Fitting an antibody Fv to the nucleoid-associated protein BUCNMO_363

The surface that this antibody Fv covered on the nucleoid-associated protein BUCNMO_363 was mostly helical and rich in acidic residues. Leucine and isoleucine side chains lay among the charges, with a glycine-containing loop nearby.

Target sequence: MFTKDKINNLMQQAQQMQDKMSQLQEEMAKIEVTGESGAGLVKVTINGIHNCKRVEIDQTLLEDDKEIIEDLATAAFNDAARRIAEEQKKRMSMLSTNTQIPTGFNFPFNF

Starting Fv: VH: EVTLKESGPALVKPTQTLTLTCTFSGFSLSFRLTEPGWIRQPPGKALEWLANINSDDEKYYNPSLKNRLTISKDTSKNQVVLTMTNMDPVDTATYYCARLVDGLIRVWGQGTMVTVSS VL: DIQMTQSPSSLSASVGDRVTITCLASEDIDPDLAWYQQKPGKAPKLLIFAADLLYSGVPSRFSGSGSGTDYTLTISSLQPEDFATYYCQQYRKIPYTFGGGTKVEIK

Predicted structure:
């Protein structure tokens, strides 16, 4: 059974963690990464909450089969998603002051 | 719709130079994502990437064979050529022309068997 | 050079079996791994690219998985036309390198 002082301390720690998580979500929404494929001929830009901001397809690629364009767009999106995951890991490591947030912890992206 | 046809000798003597030509149909070698290349497969063995060339005429070679390989393209004929010097019986293989896109081999030719025998 | 270690080198299976083939890279190649199918006397054909993306026209019983250095090709219900040799290939960096192959034979 916890004392009143221990309960109050745990509640303060929980509130501090909640505040840090909210701040991280706001920061992630401002981060943009660009994924690439086809040596840069396809680029996909997403933000940290996975909103797609732009898809760029080089004009010369439009002369090829649509399947190649579709495959490269998929690859570029997945490259962007990987870069976002790396950025999340980096920022979680930087933000922790007293407890390391485990690798693979997923933020709620409900923005 | 894209086809690749290899041509060249089926038999080469040791120390001779092998020249293989691949003719592309269904697209142009001047497209930016057209990276024609060559892969070989010795009988019953694994595949080995040899070389490829991009639309900007930048050439990439397998480092283990770089002193023996030359790749070039003739966009007017829609052809790519591989030259391999100092052939040896261990170079006996099926040689495939290929279309690479970003390092991925999307289309393979039917292959041409080259035997190196004294 | 990135070495690709493929296992098993051969396997025997019956029509309808689930078949799993493993490919290990000597360093991180994520996601630049492809799977090819080769039938005797024919050129290889692309099955899977980017580790888990199905190439156009490939039956859905084929799937790829894995990340980092460890990759798997799965055939969920083996069909008679699937008896072939399968190769993995990394296309992360030159020289592009292949696994040694897995021959899938009729049991």
């Amino acid at each position: 059974m916890f004392t009143k002082d221990k309960i109050n301390n745990l509640m303060q720690q929980a509130q501090q963690m909640q505040d840090k998580m909210s701040q991280l979500q706001e920061e992630m929404a401002k981060i943009e990464v660009t994924g690439e494929s086809g040596a840069g001929l396809v680029k996909v830009t997403i933000n940290g909450i996975h909103n797609c901001k732009r898809v760029e397809i080089d004009q010369t690629l439009l002369e090829d089969d649509k399947e190649i364009i579709e495959d490269l767009a998929t690859a570029a999106f997945n490259d962007a998603a990987r870069r976002i995951a790396e950025e999340q890991k980096k920022r979680m490591s930087m933000l922790s002051t007293n407890t390391q947030i485990p690798t693979g912890f997923n933020f709620p992206f409900n923005f | 719709e894209v086809t690749l046809k290899e041509s060249g000798p089926a038999l080469v003597k040791p120390t001779q130079t092998l020249t293989l030509t691949c003719t592309f149909s269904g697209f142009s070698l001047s497209f930016r994502l057209t990276e024609p290349g060559w892969i070989r497969q010795p009988p019953g063995k694994a595949l080995e990437w040899l070389a490829n060339i991009n639309s900007d005429d930048e050439k990439y070679y397998n480092p283990s064979l770089k002193n023996r390989l030359t790749i070039s393209k003739d966009t007017s004929k829609n052809q790519v050529v591989l030259t391999m010097t100092n052939m040896d019986p261990v170079d006996t293989a099926t040689y495939y022309c290929a279309r690479l896109v970003d390092g991925l081999i999307r289309v393979w030719g039917q292959g041409t068997m080259v035997t190196v025998s004294s | 050079d990135i070495q690709m270690t493929q296992s098993p080198s051969s396997l025997s299976a019956s029509v309808g079996d689930r078949v799993t083939i493993t490919c290990l890279a000597s360093e991180d190649i994520d996601p630049d791994l492809a799977w090819y199918q080769q039938k005797p006397g024919k050129a290889p054909k692309l099955l899977i690219f980017a580790a888990d993306l199905l190439y156009s026209g490939v039956p859905s019983r084929f799937s790829g998985s894995g990340s980092g250095t460890d990759y798997t090709l799965t055939i969920s219900s083996l069909q008679p036309e699937d008896f072939a040799t399968y190769y993995c290939q990394q296309y992360r960096k030159i020289p592009y390198t292949f696994g040694g192959g897995t021959k899938v034979e009729i049991k």

All structures and outcomes described here came from computational predictions of the interface, and none was measured. Binder residues carry H: for the heavy chain or L: for the light chain, and target residues have no prefix. Numbering is sequential along each chain.

At the start, CDR-H1 rested on G38, L41, T60 and L61. CDR-H3 also reached G38 and formed salt bridges with D64 and D71, while the light chain lay against D71, T74 and R82. Each trial was built on, and compared with, the best design so far, called the template.

In trial 1, with L:Y55K, predicted binding improved. The tyrosine in CDR-L2 had only grazed D71, whereas the lysine formed a salt bridge with E67. H:R106 also gained a bridge to E67, and some packing elsewhere was rearranged. A positive charge probably suited this acidic stretch of helix better than a loosely placed ring. The mutation entered the template.

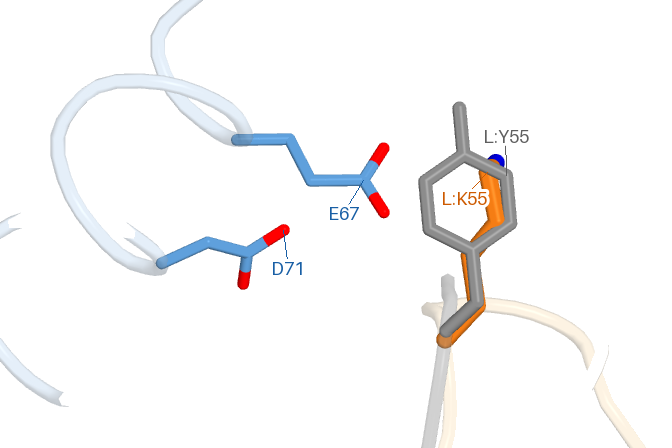
L:Y55K beside target E67 and D71, with the old side chain in gray, the new one in orange and target residues in blue. In every panel, a dashed line is a polar contact in that particular model; the text goes by what most predictions agree on, which may be fewer bonds.

Predicted affinity following H:L33M and L:F49L, in trial 2, turned out far lower. The CDR-H1 leucine had rested against G38 and L41, and the framework phenylalanine against D71. The variant could not be placed reliably on the target, so there were no new contacts to explain the loss, and neither mutation could be blamed alone. The template was kept.

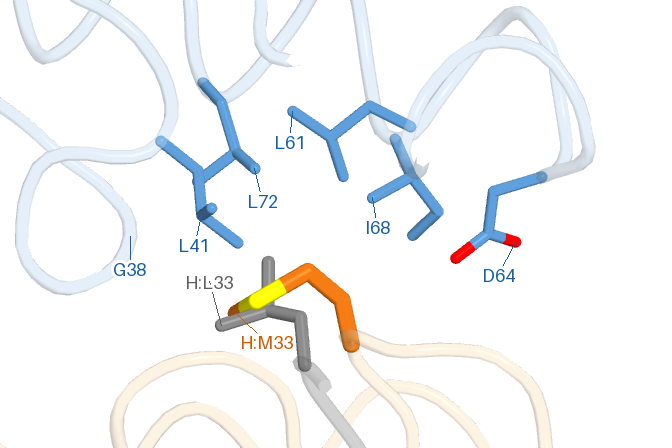
H:L33M with target G38, L41, L61, D64, I68 and L72.

When the binder carried H:F31K, H:L33H and H:D102A in trial 3, its computed affinity rose. In CDR-H1, the lysine kept the phenylalanine's contact with E63 and added a hydrogen bond to that residue's backbone. The histidine stayed on L41 but exchanged the leucine's contact with G38 for T60 and L61. In CDR-H3, the alanine still touched G38, although the aspartate's hydrogen bond was gone. Removing a negative charge near an acidic target may have repaid that loss, but the individual effects could not be separated. All three mutations were carried forward.

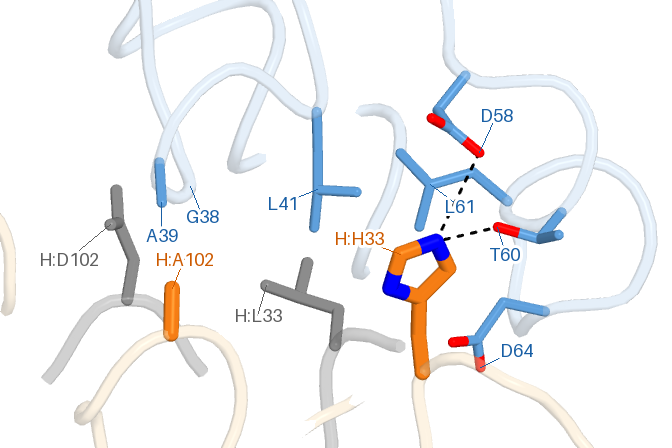
H:L33H and H:D102A among target G38, A39, L41, T60, L61 and D64.

Modelling in trial 4 indicated that L:S56T left the strength of the interface about the same. The CDR-L2 serine had scarcely reached E67, and threonine, with its extra methyl group, settled against it. So small an addition apparently counted for little, and the template kept serine.

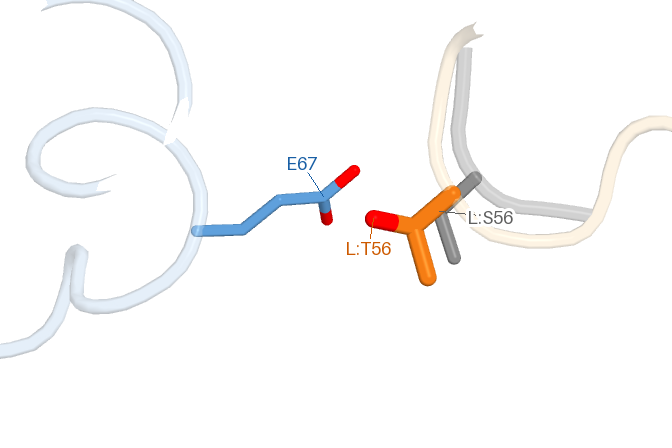
L:S56T next to target E67.

Trial 5 introduced L:P31Y, and the predicted consequence for complex formation was a gain. Proline in CDR-L1 had only brushed R82, while tyrosine lay against it, plausibly because a broad ring offers a good surface for arginine's long side chain and flat tip. Elsewhere, H:R99 gained a salt bridge with D65, H:K31 lost its hold on E63, and L:D30 came close to the similarly charged D79. This variant became the template.

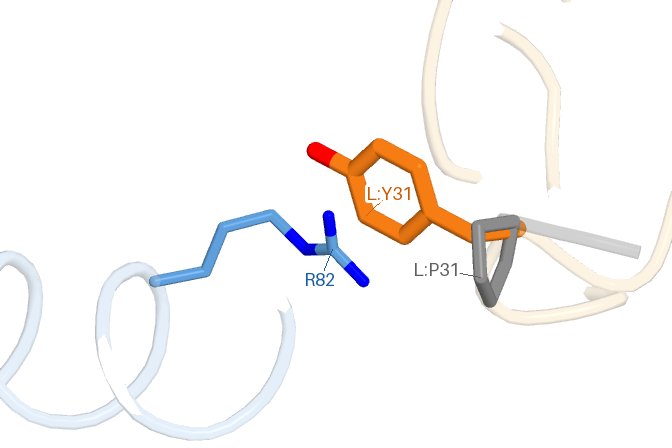
L:P31Y next to target R82.

With L:L53F and L:K55R together in CDR-L2, in trial 6, predicted binding suffered badly. The leucine had sat on T74 and A75, but phenylalanine met D71 and T74 instead. Arginine preserved the lysine's salt bridge with E67. The bulkier ring may have fitted the helix poorly, although this pair alone could not establish that. Neither mutation was retained.

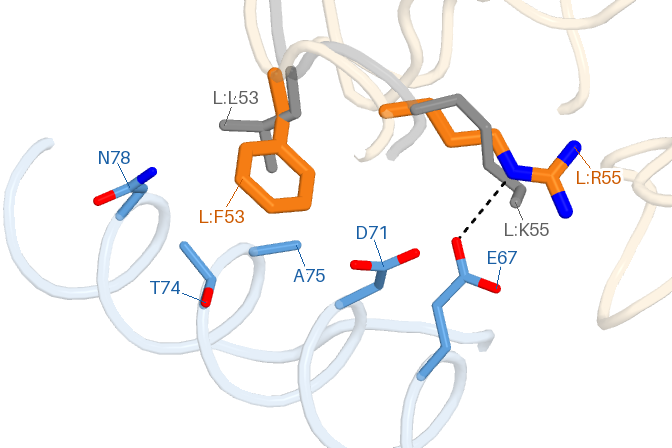
L:L53F and L:K55R along target E67, D71, T74, A75 and N78.

Computed affinity following L:S56K, in trial 7, turned out essentially unchanged. Lysine made fuller contact with E67 than serine had, yet formed no salt bridge. Merely placing a positive residue near an acidic one was evidently not enough, and the template stayed as it was.

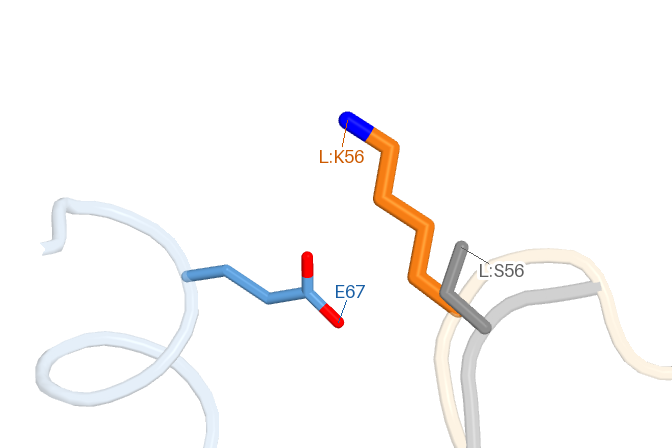
L:S56K beside target E67.

When the binder carried L:Y31S in trial 8, its predicted affinity fell. Serine replaced the ring's packing against R82 with a hydrogen bond. L:D30 also gained a salt bridge with R83, and H:H33 a hydrogen bond to D64. These polar contacts, which must compete with water, seemed to be worth less than the surface that tyrosine had covered. Tyrosine remained in the template.

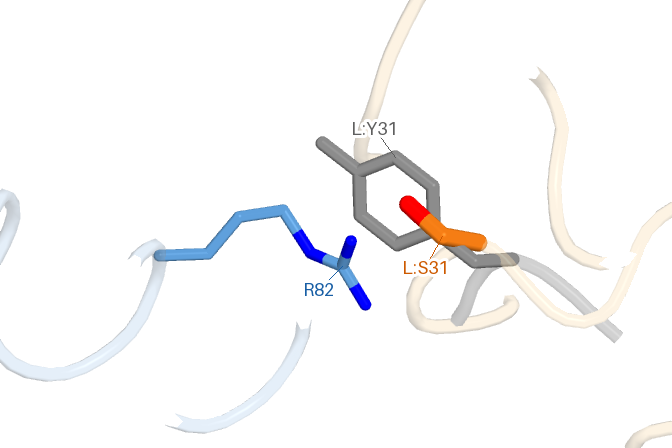
L:Y31S beside target R82.

For trial 9, the model indicated that H:R99K with L:Y31R left the interface about as strong as before. In CDR-H3, arginine had bridged D64 and D65, whereas lysine reached only D64. In CDR-L1, the new arginine lay against R82 as tyrosine had, despite their like charges. This fitted the idea that side-chain surface mattered at L:31, though the two mutations could have offset each other. The template did not change.

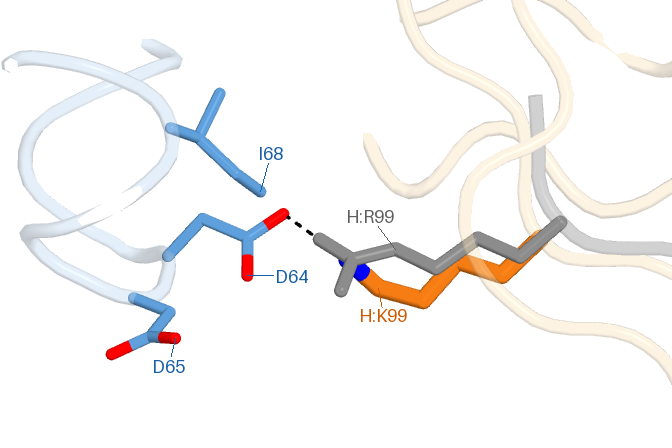
H:R99K with target D64, D65 and I68.

Trial 10 combined H:R32S and H:H33A, and the computed result was a gain in binding. The arginine had only skimmed T60, E63 and D64, while serine hydrogen-bonded to D64. Alanine kept the histidine's packing against L41, T60 and L61. In place of the histidine's hydrogen bond to T60, its backbone bonded to the backbone of T60 and to D64. Nearby, H:T34 gained a hydrogen bond to D64 and H:K31 returned to E63. The smaller side chains probably let CDR-H1 settle close enough to use its main chain. Both mutations entered the template, with the credit shared.

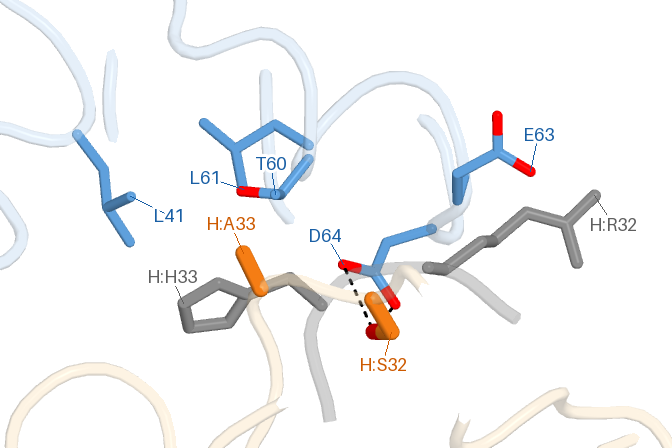
H:R32S and H:H33A among target L41, T60, L61, E63 and D64.

In trial 11, with L:D30Y and L:L53R, modelled binding suffered severely. Replacing the CDR-L1 aspartate removed its charge from beside D79, but tyrosine found no stable partner. Nor did arginine, which gave up the leucine's contacts with T74 and A75. The whole binder shifted, and although it picked up contacts with A39, I68 and D71, CDR-H1 lost interactions with L41, E63 and D64. Losing the nonpolar contact at L:53 may have unseated it, but neither mutation was tried alone. Both were dropped.

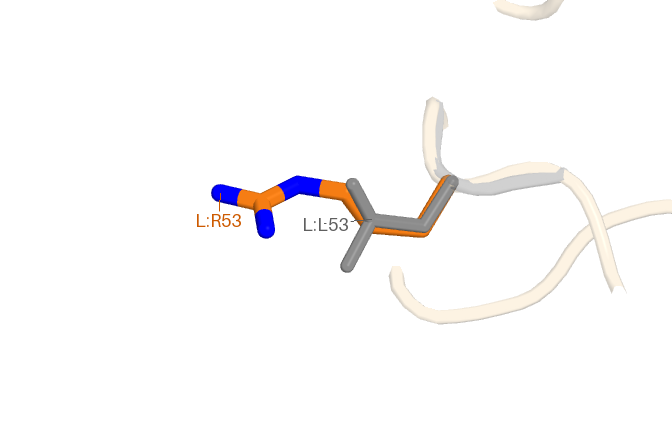
L:L53R, with the old binder laid onto the new pose and no target residue near enough to draw.

Predicted affinity following H:R106P, in trial 12, turned out lower. This CDR-H3 arginine had formed salt bridges with E67 and D71 while leaning on I68, and proline made no lasting contact with the target. A new bridge from L:K55 to D71 and a contact between H:A102 and A39 did not compensate. Arginine's combination of charge and reach appeared well matched to this part of the helix, and it stayed in the template.

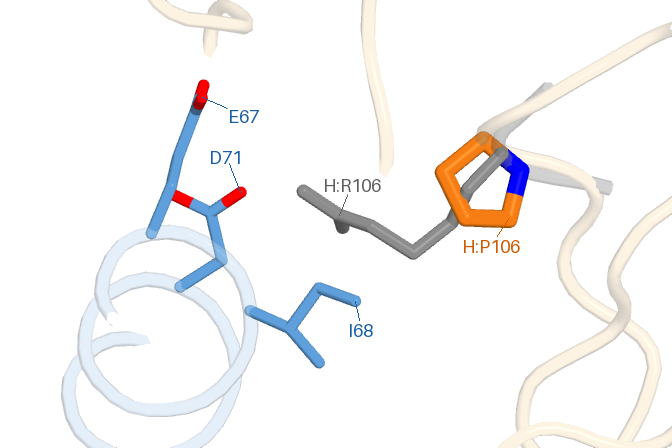
H:R106P with target E67, I68 and D71.

When the binder carried H:T34M in trial 13, its expected affinity held roughly steady. The CDR-H1 threonine had hydrogen-bonded to D64 through both side chain and backbone, whereas methionine simply lay against D64 and I68. The bond from H:A33 to D64 and the bridge from H:R106 to E67 were also lost. Added nonpolar contact may have balanced the polar losses, and the template kept threonine.

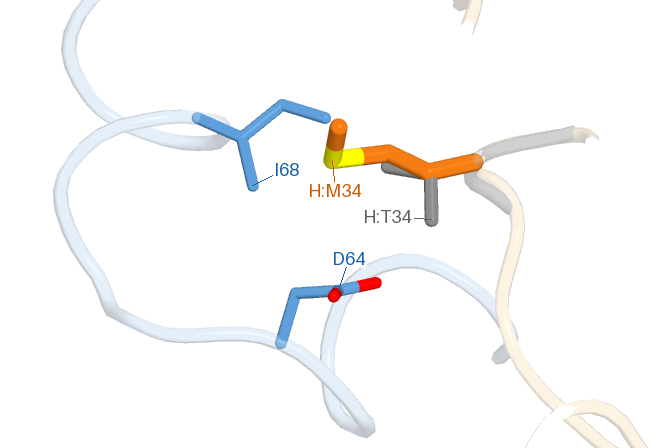
H:T34M beside target D64 and I68.

According to the model, H:S32N in trial 14 left binding about where it had been. Asparagine traded the serine's hydrogen bond to D64 for packing against E63 and D64, suggesting that this particular bond was replaceable. The mutation was not carried forward.

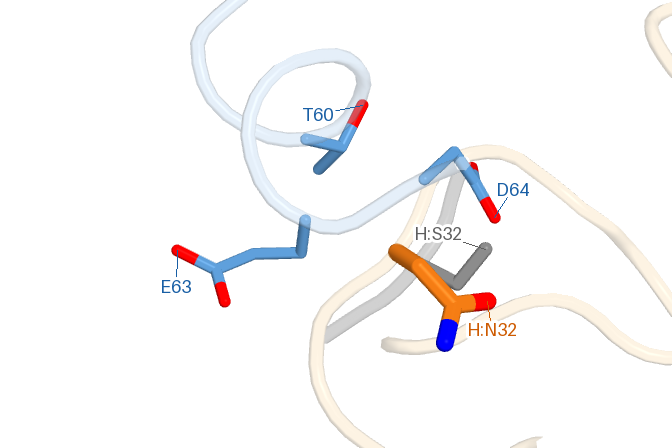
H:S32N near target T60, E63 and D64.

Trial 15 made L:K55R on its own, with no appreciable difference in predicted binding. Arginine kept the salt bridge with E67 and added some packing there, so either basic residue appeared to serve. This pointed to L:L53F as the likelier cause of the loss in trial 6, although the template had changed since then. Lysine was retained.

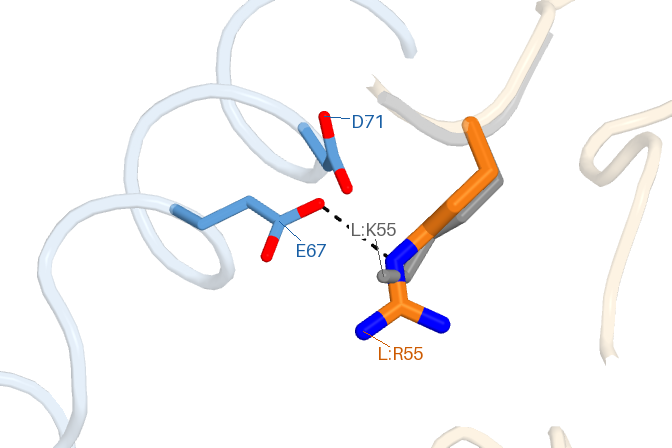
L:K55R beside target E67 and D71.

The best design overall was the template from trial 10, which was predicted to bind far better than the start and had a confidently modelled interface. Relative to the starting Fv, it carried H:F31K, H:R32S, H:L33A, H:D102A, L:P31Y and L:Y55K.

Final Fv: VH: EVTLKESGPALVKPTQTLTLTCTFSGFSLSKSATEPGWIRQPPGKALEWLANINSDDEKYYNPSLKNRLTISKDTSKNQVVLTMTNMDPVDTATYYCARLVAGLIRVWGQGTMVTVSS VL: DIQMTQSPSSLSASVGDRVTITCLASEDIDYDLAWYQQKPGKAPKLLIFAADLLKSGVPSRFSGSGSGTDYTLTISSLQPEDFATYYCQQYRKIPYTFGGGTKVEIK

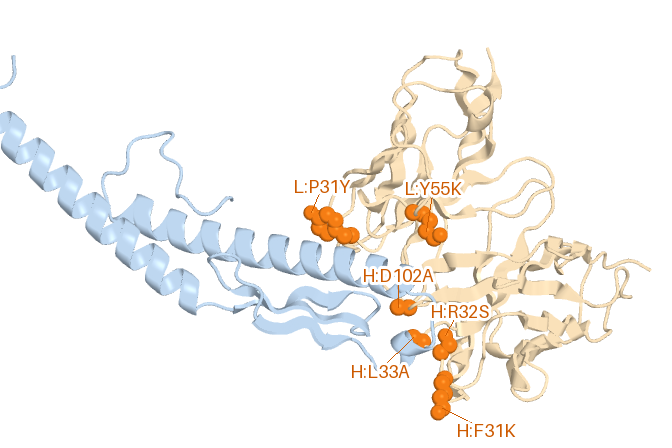
The whole final complex, with the target in pale blue, the binder in pale orange and the side chains that differ from the start as orange spheres.

Against this target, the predictions favored basic side chains placed where they could form salt bridges: H:R99 at D64 and D65, H:R106 at E67 and D71, and lysine or arginine at L:55 facing E67. They also favored compact residues at H:32 and H:33, with CDR-H1 lying on L41, T60 and L61 and hydrogen-bonding to T60 and D64. Lysine at H:31 and alanine at H:102 belonged to the preferred set, though neither was tested alone. On the light chain, the preferences were a large side chain such as tyrosine at L:31 against R82, and leucine at L:53 against T74 and A75.

The predictions argued against proline at H:106 and serine at L:31. Less certainly, because these mutations came in pairs, they also argued against an aromatic or charged residue at L:53 and against combining H:L33M with L:F49L. Extra packing at L:56 or H:34 brought no computed benefit.